The target is a blue (type 1) copper domain-containing protein from Methylosinus, possibly a single domain of it: MRRRVFFWASLLAMSLSLGPGLAAEVRIENFAFAPVHITVRAGDTVVFVNHDQAPHSIIGAMGKEEIFHSPEHVDEDESFDVTLTRPGEVAFRCGLHSHMSGTITVVP

The starting antibody Fv, with its heavy (H:) and light (L:) chains each numbered sequentially, is: VH: QVQLVQSGAEVKKTGSSVKVSCKASGYTFNREFFHWVRQAPGQALEWMGHFRGLVGTPKYNDKFKGRVTLTVDRSMSTAYMELSSLRSEDTAMYYCKTREDHRYYWGQGTMVTVSS VL: DIVMTQSPDSLAVSLGERATINCKSSQSLYDDDYMYMSNTWYQQKPGQPPKLLIYWGSTRDSGVPDRFSGSGSGTDFTLTISSLQAEDVAVYYCQNNYQSIRTFGQGTKVEIK

Folding the sequences together gives this model.
Amino acid sequence: MRRRVFFWASLLAMSLSLGPGLAAEVRIENFAFAPVHITVRAGDTVVFVNHDQAPHSIIGAMGKEEIFHSPEHVDEDESFDVTLTRPGEVAFRCGLHSHMSGTITVVP
Amino acid sequence: QVQLVQSGAEVKKTGSSVKVSCKASGYTFNREFFHWVRQAPGQALEWMGHFRGLVGTPKYNDKFKGRVTLTVDRSMSTAYMELSSLRSEDTAMYYCKTREDHRYYWGQGTMVTVSS
Amino acid sequence: DIVMTQSPDSLAVSLGERATINCKSSQSLYDDDYMYMSNTWYQQKPGQPPKLLIYWGSTRDSGVPDRFSGSGSGTDFTLTISSLQAEDVAVYYCQNNYQSIRTFGQGTKVEIK
């Protein structure tokens, strides 16, 4: 069990994206997504940024439909962008580390 | 291709400040980490901190916290490192670095010499 | 803060012979499955900025010759140059990243014997 993961006290952090077409950021740090929940508008870009030395991937789905899949390795100091055009709930996870997950709420 | 070009060498007195620039060419500046690393003559590399262009909150090595200020000017594609309250121990080569397309790029280095 | 300690401080090796550089971190990321993957190796030649050799413990950067390899487990990491070449004369640094804080070892100078 990872001490960094379980010591992380805030699981409900929320980022509000301002304005159409603005980028929102999700940090990947200490084998966790921060924030784990964000709300964006349709047309916004979400940027996943790897702060860890370990590689990560990001896989997002609406229900059972996979809607984005990063490269297998997003390496240290690299990022993966996704522009979300459909309103709804996106569940995302790291494909390399099964305990790492979060959600994006996309509003019209 | 990314290139990082740093400002020229500086000679400073103890107690003053220095501001080193790192101009990026190519495509990177908005989203990439810009790291600053220094190396005193004959000494090890020392990470000072980083700034990420998309989010304006820098991260500092606690050793330098309070003396280092990292900033960016996106319109000029330039990152800056300012070190205040200079001491003779701050005499070093200062490097910027970033990553693009799985490759690290380093500036050529800026020598800062601090004398009494 | 993490301390990275390298050994030896300097190393003289005959051309074509193996060079071995060790690095020890004062603490790990607390994930035994990934501990050796949190180490990076740099090469620095006089008058040049550092060049990345090995990241994630054992992955060679693009263009790095096969003679360079990284390994390790726990808090102990090793850089090996299987057959030293003249162009490998440099100072080698290990580096760790913990909670976005990067720490370098003190360096190991590799020379030809």
């Amino acid at each position: 069990m990872r001490r960094r993961v379980f010591f992380w006290a805030s699981l409900l952090a929320m980022s509000l994206s301002l304005g159409p077409g603005l980028a929102a950021e999700v940090r990947i740090e200490n084998f966790a997504f921060a924030p784990v929940h964000i709300t964006v508008r349709a047309g916004d870009t979400v940027v996943f940024v790897n702060h860890d030395q370990a590689p990560h991937s990001i896989i997002g789905a609406m229900g059972k439909e996979e809607i984005f899949h990063s490269p297998e390795h997003v390496d240290e100091d690299e990022s993966f962008d996704v522009t979300l055009t459909r309103p709804g709930e996106v569940a995302f996870r790291c494909g390399l580390h099964s305990h790492m997950s979060g959600t994006i709420t996309v509003v019209p | 291709q990314v290139q990082l070009v740093q400002s020229g060498a500086e000679v400073k007195k103890t107690g003053s400040s220095v501001k080193v620039s790192c101009k990026a060419s190519g495509y990177t500046f908005n989203r990439e980490f810009f790291h600053w690393v220094r190396q005193a003559p004959g000494q090890a590399l020392e990470w000072m901190g980083h700034f990420r262009g998309l989010v304006g909150t820098p991260k500092y090595n606690d050793k330098f916290k309070g003396r280092v200020t990292l900033t960016v000017d996106r319109s000029m594609s330039t990152a800056y490192m300012e070190l205040s309250s200079l001491r003779s121990e701050d005499t070093a080569m200062y490097y910027c670095k970033t990553r693009e397309d799985h490759r690290y790029y380093w500036g050529q280095g800026t020598m800062v010499t601090v004398s009494s | 803060d993490i301390v990275m300690t390298q050994s030896p401080d300097s190393l003289a090796v005959s051309l074509g012979e193996r060079a071995t550089i060790n690095c020890k971190s004062s603490q790990s990321l607390y994930d035994d499955d990934y501990m050796y993957m949190s180490n990076t190796w740099y090469q620095q030649k006089p008058g040049q900025p550092p060049k990345l050799l090995i990241y994630w413990g054992s992955t060679r950067d693009s263009g790095v010759p096969d003679r360079f390899s990284g390994s390790g487990s726990g808090t102990d990491f090793t850089l090996t140059i299987s057959s030293l070449q003249a162009e490998d004369v440099a100072v080698y640094y290990c580096q760790n990243n913990y909670q976005s804080i990067r720490t370098f070892g003190q360096g190991t100078k590799v020379e030809i014997k």

All structures of the complex are predictions, and every effect on binding is judged from those models rather than measured.

The first mutant carries L:S38Y in CDR-L1, where the serine only grazes the target's Gln53 (target residues carry no prefix). It ranks lower than the starting design, which remains the template. The mutant cannot be placed on the target with confidence, so no contacts can be assigned to the tyrosine. A large ring may be hard to accommodate so near the Gln53 loop.

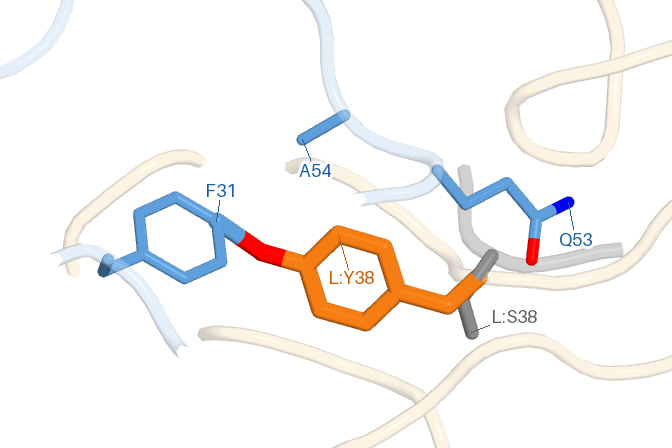
L:S38Y beside target residues Phe31, Gln53 and Ala54, with the old side chain in gray, the new one in orange and the target's residues in blue. The close-ups each come from a single predicted structure, whose polar contacts are dashed; the text goes by what most predictions agree on, which may be fewer bonds.

H:H35L replaces a CDR-H1 histidine that rests against Asp77, on a target strand, and forms a hydrogen bond with it. Computed binding goes down, and again no reliable binding mode emerges. Leucine has no side-chain hydrogen-bond donor, so the likely cost is an aspartate left without its polar partner.

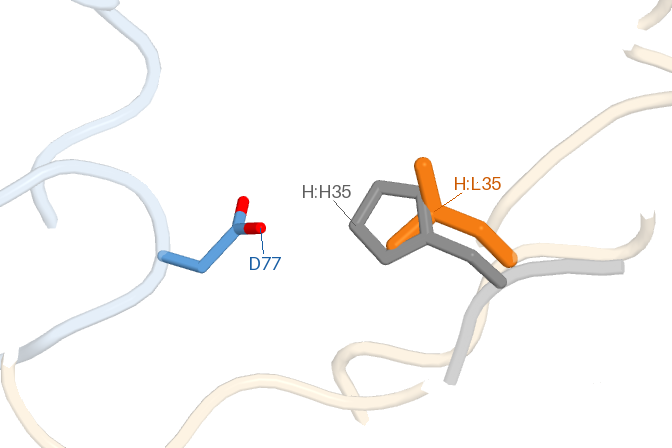
H:H35L, laid onto the template's pose, with the target's Asp77.

In CDR-L3, L:N97A removes an amide that touches Gln53 and makes hydrogen bonds to Glu76 and the backbone of His51. The mutant ranks higher and becomes the template. L:Ala97 keeps only the contact with Gln53. Elsewhere, H:Arg99 trades its hydrogen bond to the Glu76 backbone for close packing with that residue, H:His102 reaches Asp75 and L:Met37 meets Pro55, while H:Arg31 and H:His35 fit less closely against Asp81 and Asp77. The asparagine's hydrogen bonds are evidently dispensable, and a smaller side chain may let the surrounding loops settle better.

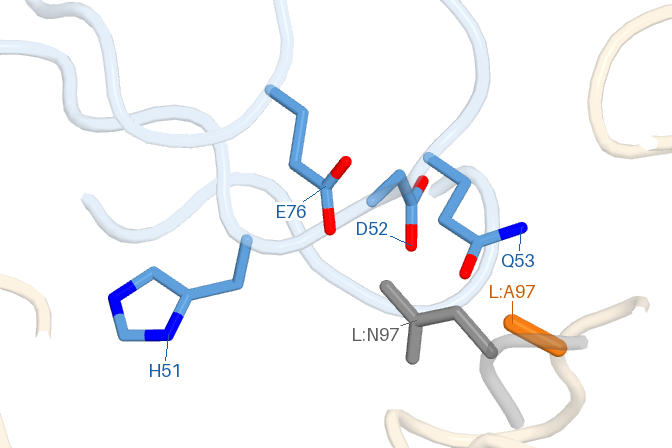
L:N97A with the target's His51, Asp52, Gln53 and Glu76.

L:Q95Y, also in CDR-L3, exchanges a glutamine that is hydrogen-bonded to Gln53. This mutant ranks below the template. The tyrosine lies against Gln53 and finds a hydrogen bond to Glu76, but the pose shifts. The contacts that arrived with L:Ala97 disappear, and some from the starting design return. The ring probably needs more room than the site offers, and its new bond does not appear to repay the displacement.

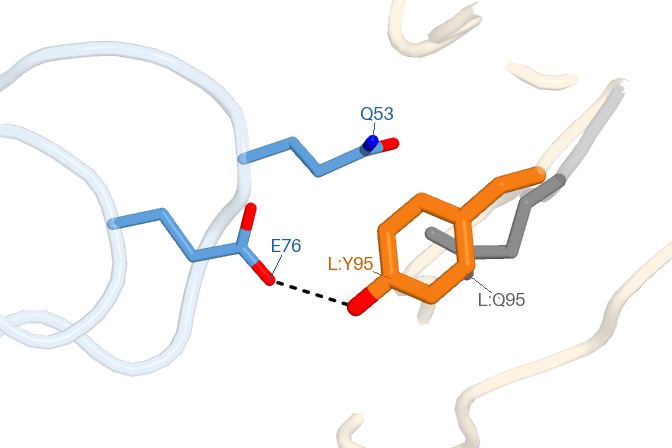
L:Q95Y with the target's Gln53 and Glu76, the template binder laid onto the mutant's pose.

Two heavy-chain mutations, H:E32K and H:R52F, are made together. H:Glu32 in CDR-H1 has no consistent contact with the target, whereas H:Arg52 in CDR-H2 forms a salt bridge with Glu25 and leans on Val49. Computed binding goes up, and both mutations are carried into the template. H:Lys32 also stays clear of the target, and H:Phe52 retains the Val49 contact without the salt bridge. H:His35 closes in on Asp77 again and H:Arg99 recovers its bond to the Glu76 backbone, although H:His102 lets go of Asp75. Phenylalanine plausibly suits the nonpolar valine surface, and swapping glutamate for lysine could ease long-range repulsion from this acidic face. Neither mutation is tested alone, so the gain belongs to the pair.

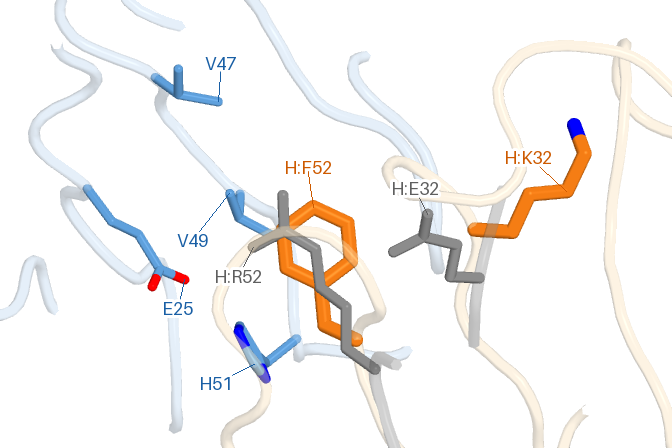
H:R52F and H:E32K, with the target's Glu25, Val47, Val49 and His51.

The next mutant combines L:Y55D, at a framework tyrosine that just brushes Asp75, with L:A97L, at the alanine touching Gln53. It ranks lower. L:Asp55 brings a negative charge close to Asp75, and L:Leu97 contacts only Gln53, as the alanine does. L:Ser38 loses a backbone hydrogen bond to Gln53 and L:Trp56 loses contact with Asp75, while H:His102 gains contacts with Glu78. Repulsion between the aspartates and crowding at Gln53 are both reasonable explanations, and this mutant cannot separate them.

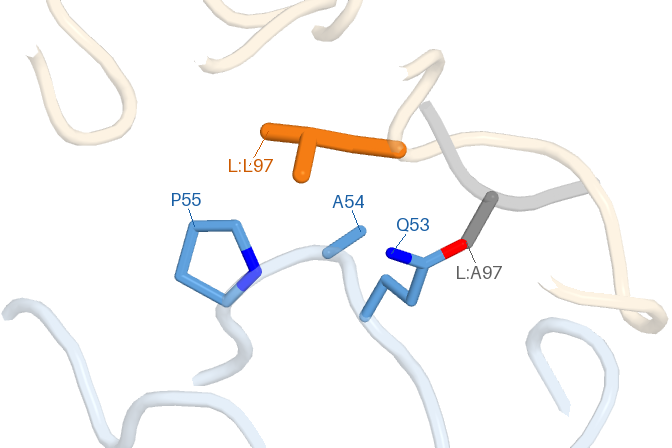
L:A97L with the target's Gln53, Ala54 and Pro55, the template binder laid onto the mutant's pose.

L:I101V shortens a CDR-L3 residue that has no regular contact with the target. Computed binding drops. The valine makes no contact either, yet CDR-L1 engages differently: L:Asp31 and L:Asp33 reach His97, L:Tyr34 moves from Phe31 to Pro55, and L:Ser38 loses its backbone bond to Gln53. The isoleucine may help support the light-chain loops, but the contacts offer no direct explanation.

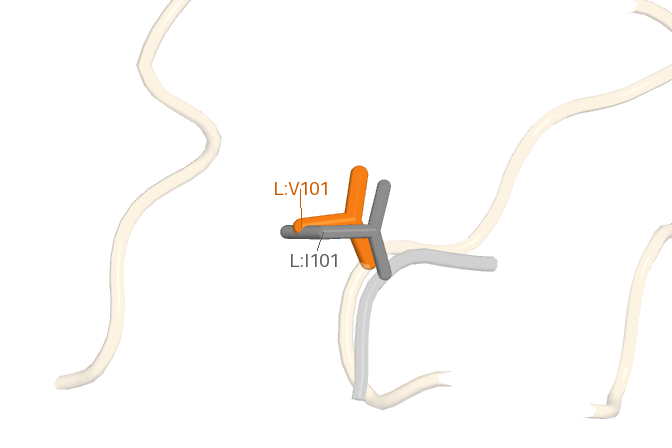
L:I101V, with no target residue close enough to be drawn.

H:R99V alters a CDR-H3 arginine that faces the acidic run from Asp75 to Glu78. The arginine lies along Asp75, forms salt bridges with Asp75 and Glu78, and donates a hydrogen bond to the Glu76 backbone. The mutant ranks far lower than the template. H:Val99 merely touches Asp77, and although H:His102 picks up Asp75, L:Trp56 loses its hydrogen bond to that residue and L:Tyr34 leaves His97. A short, nonpolar side chain can replace none of the arginine's polar interactions, which probably accounts for the large drop.

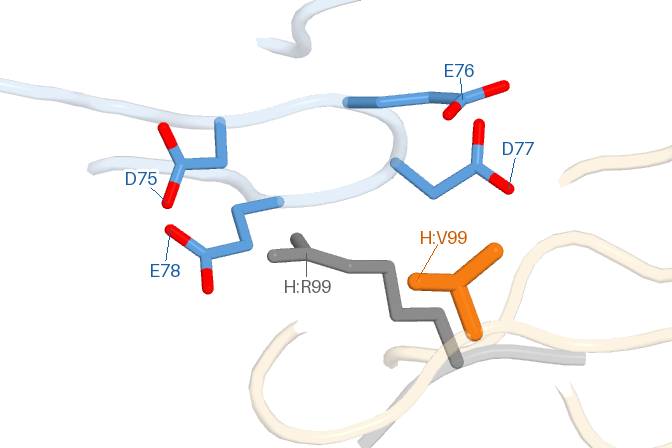
H:R99V with the target's Asp75, Glu76, Asp77 and Glu78.

In CDR-H1, H:R31H replaces the arginine that forms a salt bridge with Asp81. Computed binding goes down. The histidine still reaches Asp81, but through a hydrogen bond alone. Being shorter and mostly uncharged, it is likely a poorer partner for this carboxylate.

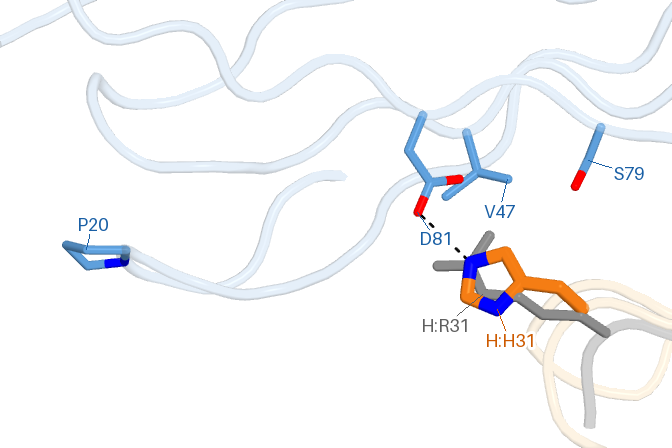
H:R31H with the target's Pro20, Val47, Ser79 and Asp81.

H:F33Y adds a hydroxyl to the CDR-H1 ring that sits against Val49, His51 and Asp77. The result ranks lower. The tyrosine keeps those contacts and adds a hydrogen bond to His51, while H:His102 bonds to Asp75 and L:Tyr36 engages His73. The added contacts do not explain the decline. One possibility is that the site is already tight, so that extra bulk and a partly buried hydroxyl cost more than the new bond returns.

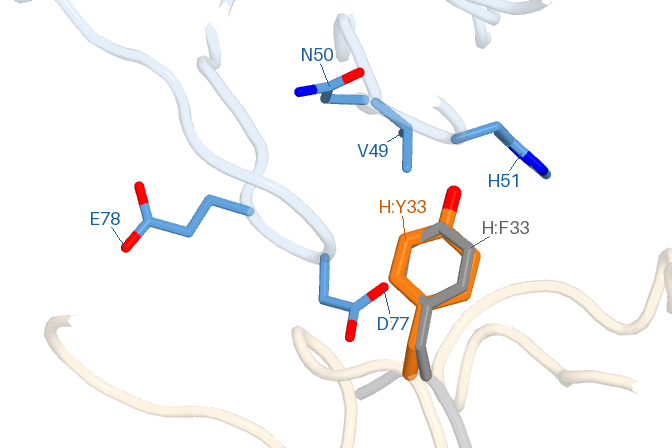
H:F33Y with the target's Val49, Asn50, His51, Asp77 and Glu78.

L:Y36N changes a CDR-L1 tyrosine that makes no lasting contact with the target in the template. Computed binding falls sharply. The asparagine does not touch the target either, but H:Arg99 loses Asp75, salt bridge included, and L:Tyr34 loses Phe31. New contacts from H:Phe33 to Asn50, H:His102 to Asp75 and L:Asp31 to Phe31 do not compensate. The effect appears indirect, perhaps because the aromatic ring helps hold CDR-L1 in shape.

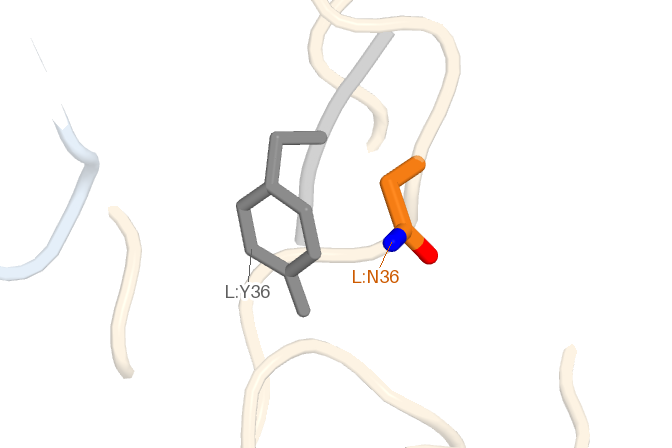
L:Y36N, the template binder laid onto the mutant's pose, with no target residue near enough to be drawn.

L:S100W and L:R102W put two tryptophans into CDR-L3. In the template, L:Ser100 touches Glu29, while L:Arg102 lies against Gln53, bonds to the His51 backbone and forms a salt bridge with Glu76. The mutant ranks much lower and yields no dependable pose. Two bulky rings in this polar region, together with the loss of the arginine's charge, are a plausible cause, though the share of each mutation is unknown.

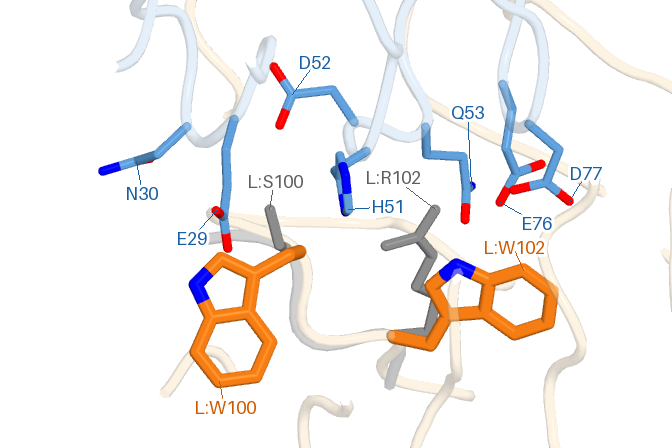
L:R102W and L:S100W, laid onto the template's pose, with the target's Glu29, Asn30, His51, Asp52, Gln53, Glu76 and Asp77.

H:R99H returns to the arginine that pairs with Asp75 and Glu78 and bonds to the Glu76 backbone. Computed binding is essentially unchanged, and the template keeps its arginine. H:His99 forms no salt bridge, but it preserves the backbone hydrogen bond and nestles against Glu76 and Asp77. H:His102 bonds to Asp75 and H:Arg31 to Ser79, while H:Asp101 comes near the like-charged Glu78. Taken with the valine result, this suggests that a side chain able to bond to the Glu76 backbone matters more here than a full positive charge.

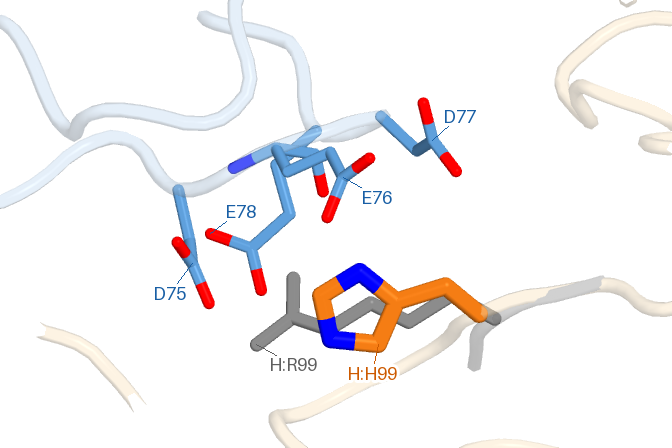
H:R99H with the target's Asp75, Glu76, Asp77 and Glu78.

H:F33V replaces the ring that contacts Val49, His51 and Asp77 with a small branched side chain. The mutant ranks higher and is taken as the template. H:Val33 gives up Val49 but still touches His51 and Asp77. H:Phe52 now reaches Val47, H:Tyr104 bonds to Asp77 and L:Trp56 bonds to the Gln53 backbone, at the expense of some contact between Asp75 and both H:Arg99 and L:Trp56. With tyrosine below phenylalanine and valine above it, a smaller residue here probably lets its neighbors approach the target more closely.

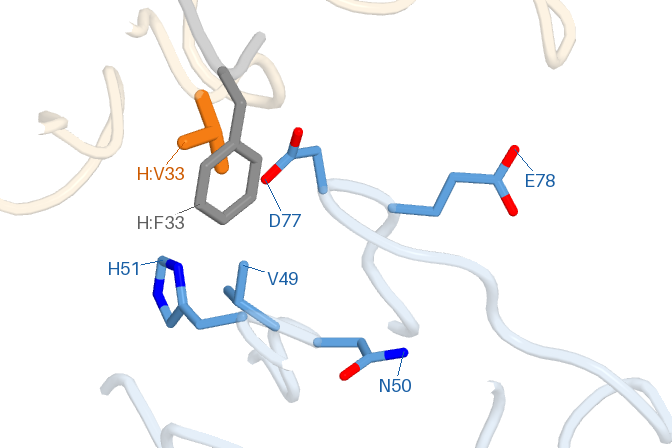
H:F33V with the target's Val49, Asn50, His51, Asp77 and Glu78.

In CDR-L1, L:D32P is paired with L:S38Y. L:Asp32 has no persistent target contact, and the backbone of L:Ser38 is now hydrogen-bonded to Gln53. Computed binding goes down steeply. The proline stays off the target, while L:Tyr38 rests against Phe31, Ala54 and Pro55 and no longer bonds to Gln53. L:Gln95 also loses Gln53, and L:Trp56 and H:Arg31 lose Asp75 and Val47, despite new light-chain contacts with Asn30, Phe31 and His73. The tyrosine may disturb the bonds around Gln53, consistent with its lower rank as a single mutation, but the proline could also distort the loop.

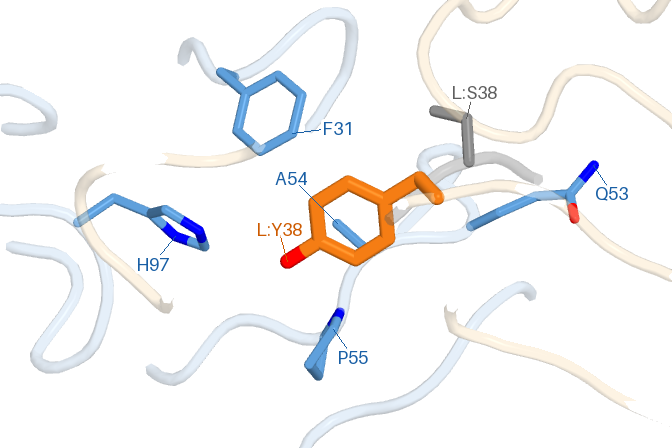
L:S38Y with the target's Phe31, Gln53, Ala54, Pro55 and His97.

The best design carries H:E32K, H:F33V, H:R52F and L:N97A. It ranks far higher than the starting design, and its interface is predicted with moderate confidence. Its sequence is: VH: QVQLVQSGAEVKKTGSSVKVSCKASGYTFNRKVFHWVRQAPGQALEWMGHFFGLVGTPKYNDKFKGRVTLTVDRSMSTAYMELSSLRSEDTAMYYCKTREDHRYYWGQGTMVTVSS VL: DIVMTQSPDSLAVSLGERATINCKSSQSLYDDDYMYMSNTWYQQKPGQPPKLLIYWGSTRDSGVPDRFSGSGSGTDFTLTISSLQAEDVAVYYCQNAYQSIRTFGQGTKVEIK

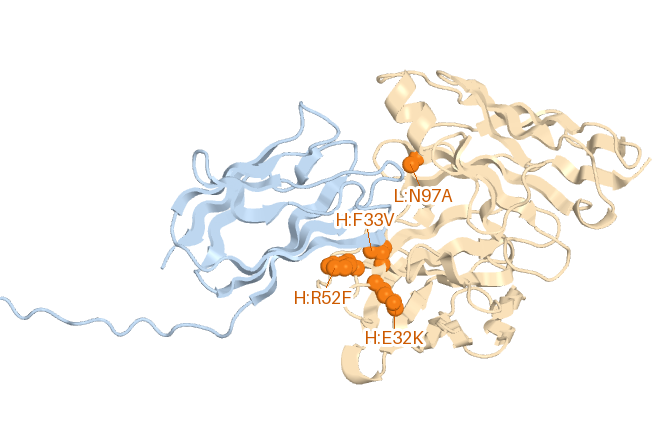
The whole final complex, with the target in pale blue, the binder in pale orange and the side chains that differ from the start as orange spheres.

Against this target, the predictions favor hydrogen-bond donors facing the acidic run from Asp75 to Glu78. H:His35 and H:Tyr104 serve Asp77, H:His102 serves Glu78, L:Arg102 pairs with Glu76, and H:99 accepts arginine or histidine, either of which bonds to the Glu76 backbone. Asp81 is better matched by arginine than by histidine at H:31. The strand surface of Ala23, Val47 and Val49 is covered by the nonpolar H:Phe52 and H:Leu54, although the phenylalanine's benefit is seen only together with H:Lys32. On the loop side, L:Tyr34 covers Phe31 and His97, and L:Trp56 covers Pro55 and His73. Gln53 is held by hydrogen bonds from L:Thr40, L:Gln95, L:Arg102 and the backbone of L:Ser38, and compact side chains are favored around it and His51, notably alanine at L:97 and valine at H:33.

The predictions disfavor tyrosine at H:33, L:38 and L:95, and nonpolar replacements for the donors at H:35 and H:99. On the weaker evidence of double mutants, they also argue against an acidic residue beside Asp75 and tryptophans at L:100 and L:102. L:Tyr36 and L:Ile101 are best retained, since shortening either lowers computed binding even though neither is in steady contact with the target.